Mutating a minibinder against a nucleotidyltransferase domain

The target is a protein containing a polymerase beta nucleotidyltransferase domain. Its binding site spans a helix with exposed tyrosines and basic residues, the loop after it, and a short stretch of strand.

Target sequence: MNAVNLVRIKKIDDELIDYIARLVTEVIAPEKIIVFGSYAYGTPGKESDIDILVIVKESSLPRYKRSIPLYKELSGILIPKDLLVYTEDEIDEWSEVPQSFITTICKKGRVIYEKDKA

The starting binder, a 76-residue helical miniprotein: GPSPLSDRAFLERLERIAESAADPERRERAYRLIREYERDGIGDPEAFADFLRAFVAGQMTLAQFSEVIREMLAAQ

Every structure here is computed, and every change in binding reflects how a prediction model rates the interface, with nothing measured.

The binder's third and fourth helices face the target's Y64, I68 and Y71, while the loop between them meets the target's P80 to D82. Each candidate is built from the running best, initially the starting design, and compared with it.

The first candidate changes Q to M at position 59. This binder loop glutamine hydrogen bonds to the backbone of the target's Y71, touches S75 and pairs backbones with K81. Introducing the mutation sharply decreases predicted affinity. Methionine keeps the backbone pairing and rests against the target's Y71 and S75, but its side chain cannot donate a hydrogen bond, which likely explains the loss.

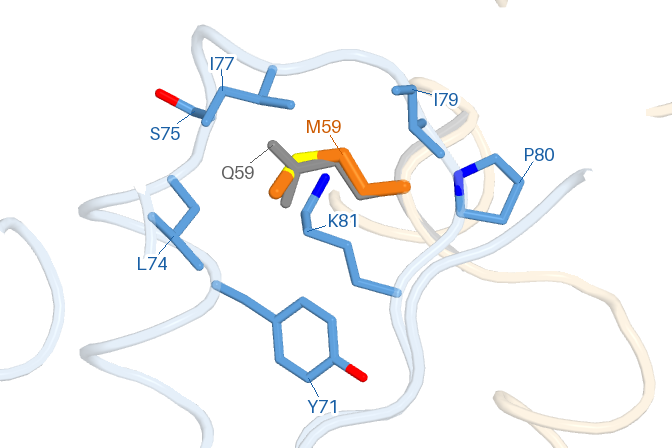
Q to M at position 59 near the target's Y71, S75 and K81, with the old side chain gray, the new one orange and target residues blue. Only one of the repeated predictions is pictured each time, with dashes for its possible hydrogen bonds; the text counts only contacts that most of the models share.

Next come G to R at position 58, M to Y at 60 and Q to D at 64. The glycine grazes the target's L78 to P80, the methionine lies against Y71, and the glutamine touches D82 and hydrogen bonds to D49. This binder is predicted to underperform the running best by far, and the model cannot place it reliably. Loop crowding or repulsion between acids could contribute, but the causes cannot be separated.

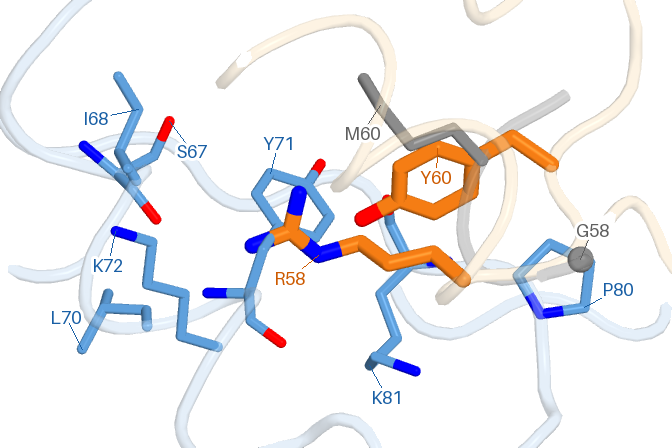
M to Y at position 60 and G to R at 58, overlaid on the earlier pose near the target's Y71, P80 and K81.

Another candidate combines F to W at position 51, M to W at 60 and A to P at 75. The phenylalanine sits among the target's Y64, I68 and Y71, the methionine meets Y71, and the alanine meets Y64. Its predicted binding is judged much worse, with no dependable placement. The tryptophans may be too bulky, and proline may disrupt the helix.

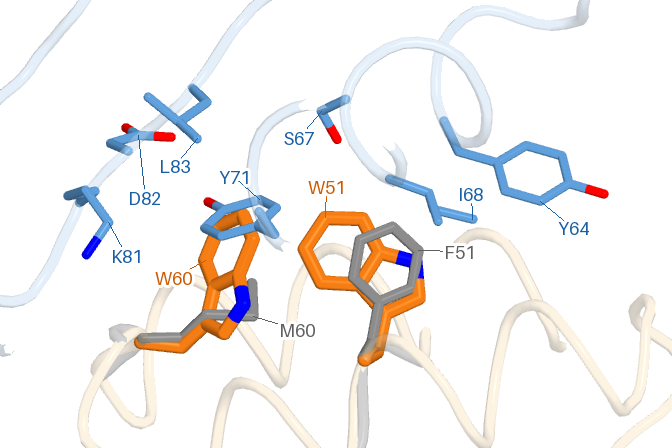
F to W at position 51 and M to W at 60, overlaid on the earlier pose by the target's Y64, I68 and Y71.

Then come D to H at position 44, Q to W at 59 and E to D at 71. The binder's D44 hydrogen bonds to the target's Y64 and forms a salt bridge with K65, its Q59 grips the target's backbone, and its E71 pairs with R63. Introducing these greatly decreases predicted affinity and leaves the arrangement uncertain. Each could disturb a polar contact, so none can be singled out.

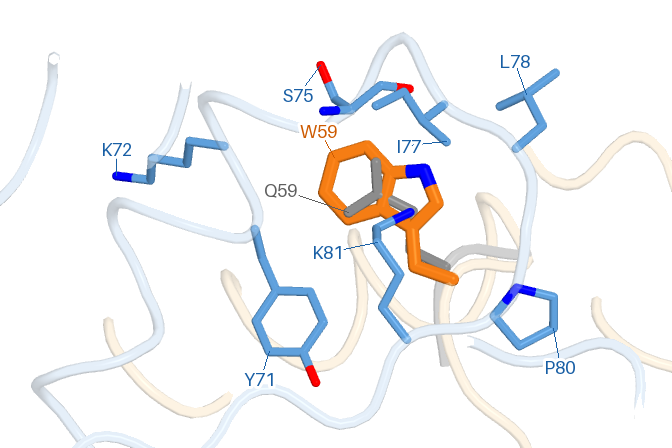
Q to W at position 59, overlaid on the earlier pose near the target's Y71, S75 and K81.

The next mutation is A to F at position 54, where the binder's alanine touches only the target's Y71. This binder is predicted to outbind the running best, and takes its place. The ring reaches the target's I68 and K72 as well as Y71, probably covering greasy surface that alanine left open. The loop also adjusts: the binder's Q59 trades its hydrogen bond to the target's Y71 for bonds to I77 and K81, and its T61 gains a backbone bond to the target's D82.

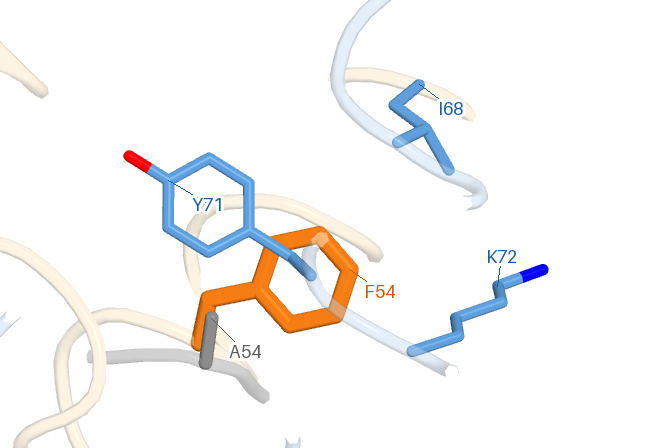
A to F at position 54, with the target's I68, Y71 and K72.

With F54 carried forward, F to A at position 51 removes the ring lying among the target's Y64, I68 and Y71. Predicted binding is judged far worse, and no trustworthy complex emerges. As the only mutation, it suggests that this ring is a central hydrophobic anchor.

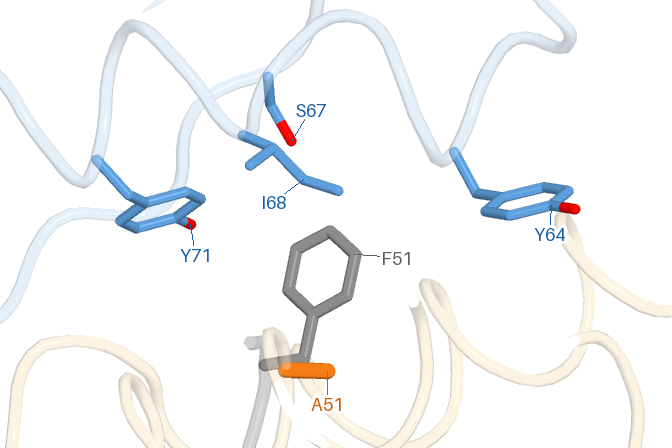
F to A at position 51, overlaid on the earlier pose with the target's Y64, I68 and Y71.

The following candidate has F to Y at position 51, Q to D at 64 and E to I at 71. Besides that ring, it alters the glutamine touching the target's D82 and the glutamate now hydrogen bonded to the backbone of the target's Y64. Introducing the three decreases predicted affinity steeply. The pose shifts, and although the tyrosine bonds to the target's S67 and Y64 backbone, the binder's D44, T61 and position 71 lose hydrogen bonds. The new aspartate sits close to the target's D82, making repulsion one plausible cause.

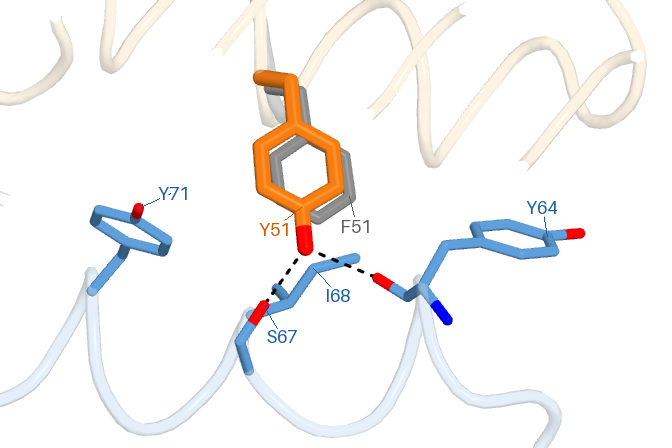
F to Y at position 51, with the target's Y64, S67, I68 and Y71.

Q to L at position 64 replaces that same glutamine beside the target's D82. The binder is predicted to match the running best, which stays. Leucine keeps the contact, and the binder's E71 regains a salt bridge with the target's R63. The glutamine's amide seems dispensable.

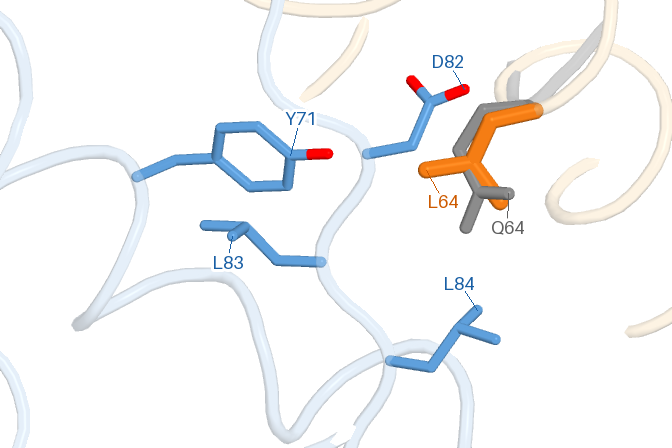
Q to L at position 64, near the target's D82 and L84.

Q to W at position 64 puts a much larger side chain at this contact with the target's D82. Its predicted binding is judged about equivalent. Tryptophan extends to the target's L83 and L84, but the binder's T61 loses its backbone bond to D82, perhaps cancelling the benefit.

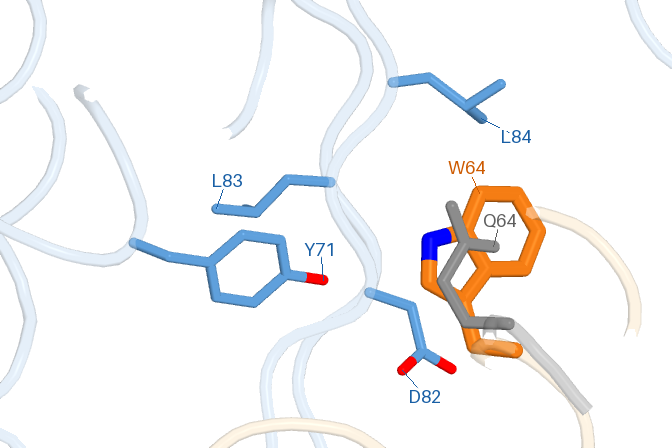
Q to W at position 64, with the target's D82, L83 and L84.

Next are R to P at position 8, F to Y at 51 and T to S at 61. The arginine has no steady target contact, the phenylalanine is the anchor ring, and the threonine hydrogen bonds to the target's D82. Introducing them leaves predicted affinity essentially unchanged. Proline makes no steady contact either, tyrosine keeps the ring contacts and bonds to the target's Y64 backbone, and serine preserves the bonds to D82. The important chemistry apparently survives.

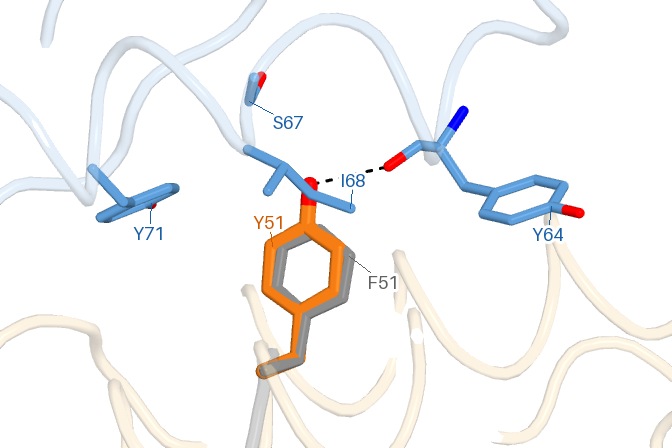
F to Y at position 51, beside the target's Y64, I68 and Y71.

Another trio is D to L at position 50, Q to H at 59 and E to Q at 71. The aspartate touches the target's I68 and pairs with K72, the glutamine bonds to S75, I77 and K81, and the glutamate bonds to Y64. This binder is predicted to fall far short of the running best, and its position is unresolved. Removing acids beside a basic helix may hurt, as may altering the loop glutamine.

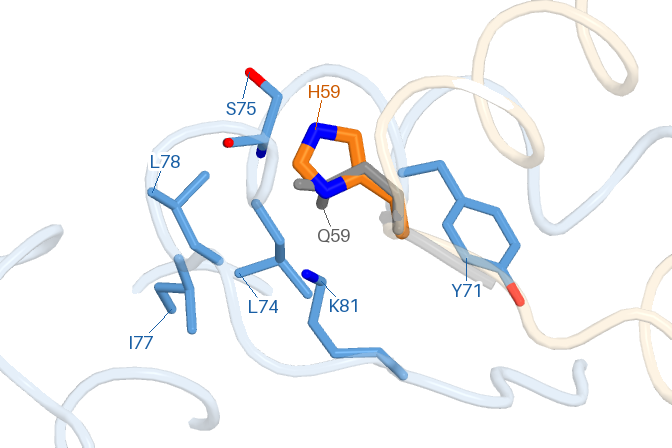
Q to H at position 59, overlaid on the earlier pose near the target's S75, I77 and K81.

D to E at position 50 lengthens the acid that meets the target's I68 and K72. Predicted binding is judged comparable. Glutamate gives up the I68 contact but keeps the salt bridge, suggesting that either acid serves.

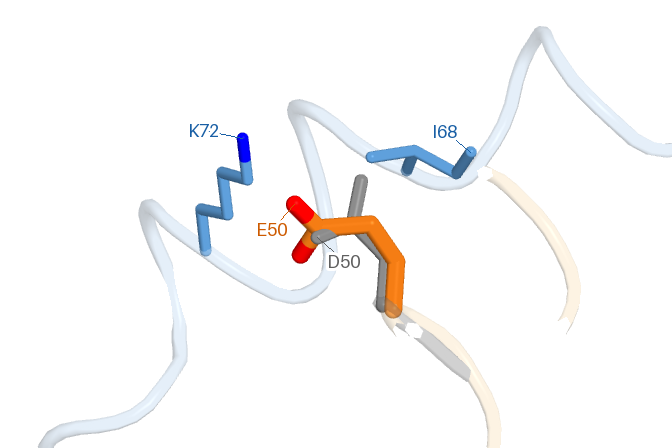
D to E at position 50, with the target's I68 and K72.

M to F at position 72 changes a binder residue resting on the target's Y64. Introducing it leaves predicted affinity about the same. The ring touches that same tyrosine, so it probably covers little new ground, and the binder's T61 and E71 give up some contact.

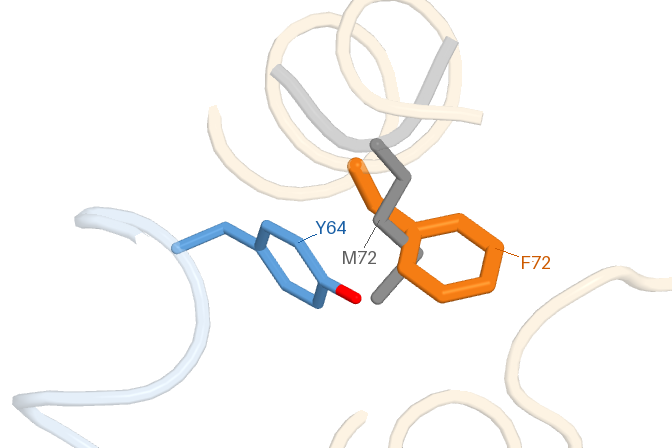
M to F at position 72, with the target's Y64.

Then come F to M at position 51, G to P at 58 and M to Q at 60, altering the anchor ring, the glycine skimming the target's loop and the methionine on the target's Y71. The binder is predicted to underperform the running best badly, with no reliable docking. Weaker hydrophobic contact or a stiffened loop could be responsible.

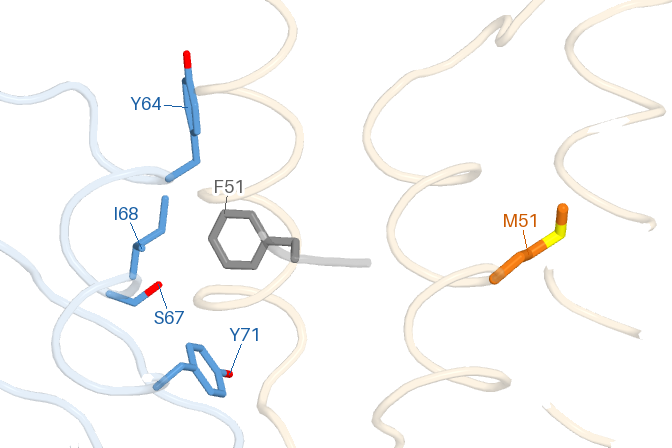
F to M at position 51, overlaid on the earlier pose by the target's Y64, I68 and Y71.

A to R at position 47 replaces a small binder residue touching the target's Y64. Its predicted binding is judged much worse, and the model finds no convincing placement. Arginine may be too long for the space, and brings positive charge near the target's K65.

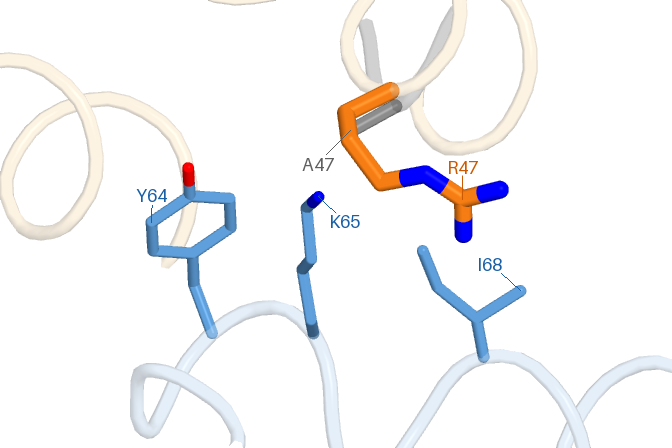
A to R at position 47, overlaid on the earlier pose with the target's Y64, K65 and I68.

A to F at position 75 enlarges a residue near the binder's end that only brushes the target's Y64. Introducing it leaves predicted affinity roughly unchanged. The ring contacts the target's P62 and Y64, but may be too peripheral to matter.

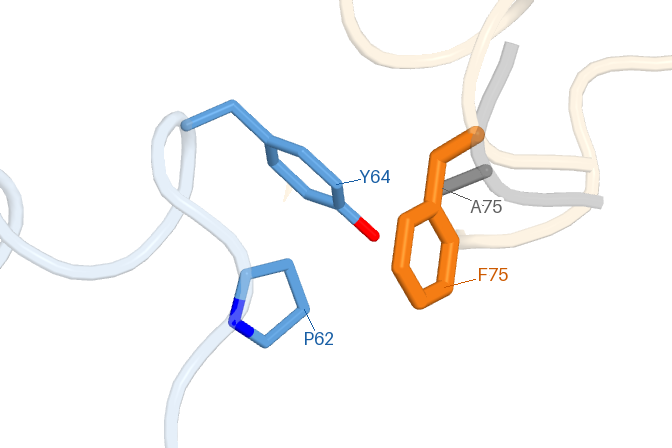
A to F at position 75, with the target's P62 and Y64.

The next candidate combines T to S at position 61, Q to L at 64 and V to I at 68. The threonine and glutamine meet the target's D82, while the valine scarcely reaches the target's Y64. This binder is predicted to outbind the running best, and all three mutations carry forward. Serine and leucine keep their hold on D82, isoleucine settles against Y64, and the binder's E71 bridges to the target's R63. Since the serine and leucine each appeared in neutral candidates, the isoleucine is a tempting explanation, but it is never tested alone.

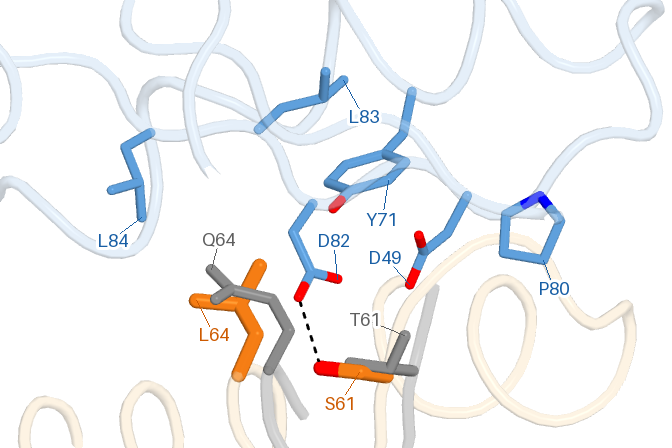
Q to L at position 64 and T to S at 61, near the target's P80, D82 and L84.

F to Y at position 51 now appears alone, on the ring among the target's Y64, I68 and Y71. Predicted binding is judged about equivalent. Tyrosine keeps those contacts and hydrogen bonds to the Y64 backbone, which may only repay the cost of taking its hydroxyl out of water. This suggests that the earlier loss with Y51, D64 and I71 in the binder owed more to the other mutations.

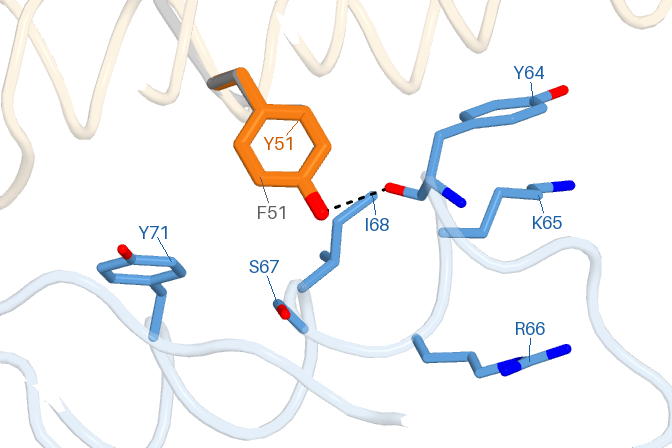
F to Y at position 51, among the target's Y64, S67, I68 and Y71.

M to S at position 60 shortens the binder residue lying against the target's Y71. Introducing it decreases predicted affinity, and the running best stays. Serine still touches the tyrosine, but a small polar side chain probably covers the ring less well.

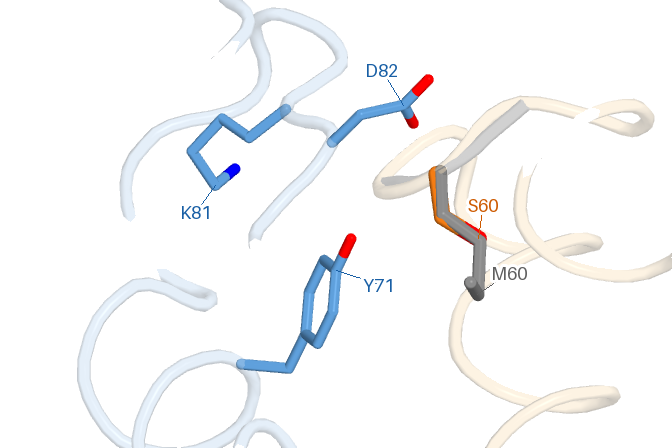
M to S at position 60, with the target's Y71, K81 and D82.

The best design overall carries A to F at position 54, T to S at 61, Q to L at 64 and V to I at 68. It is predicted to bind far better than the start, with a confidently modelled interface.

Final sequence: GPSPLSDRAFLERLERIAESAADPERRERAYRLIREYERDGIGDPEAFADFLRFFVAGQMSLALFSEIIREMLAAQ

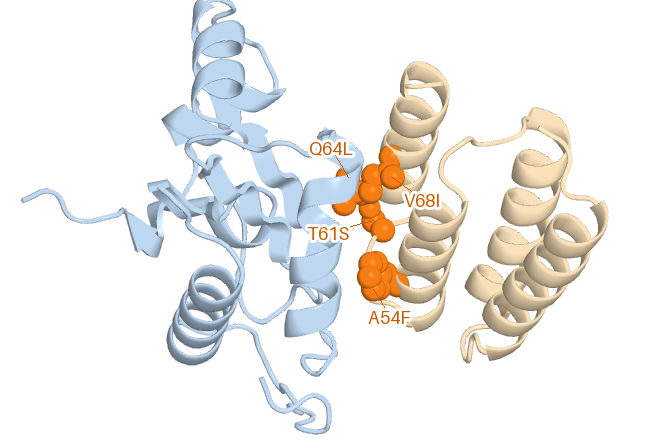
The whole final complex, with the target pale blue, the binder pale orange and side chains that differ from the start as orange spheres.

The predictions favor hydrophobic cover for the target's Y64, I68 and Y71. On the binder, that means phenylalanine or tyrosine at 51, phenylalanine at 54 and methionine at 60, with isoleucine at 68 and methionine or phenylalanine at 72 against the target's Y64. They also favor glutamine at binder position 59 to hydrogen bond with the target's loop and strand, and serine or threonine at 61 for the target's D82. Binder acids at 44, 50 and 71 face the target's K65, K72 and R63, though none is removed in isolation.

The predictions argue against shrinking binder positions 51 or 60, putting methionine at 59, or placing arginine at 47. Position 64 accepts varied uncharged side chains, while aspartate there appears only in combinations with poor predicted binding. Extra bulk at 64, 72 or 75 brings no predicted gain, so added contact seems most valuable around the target's I68 and Y71.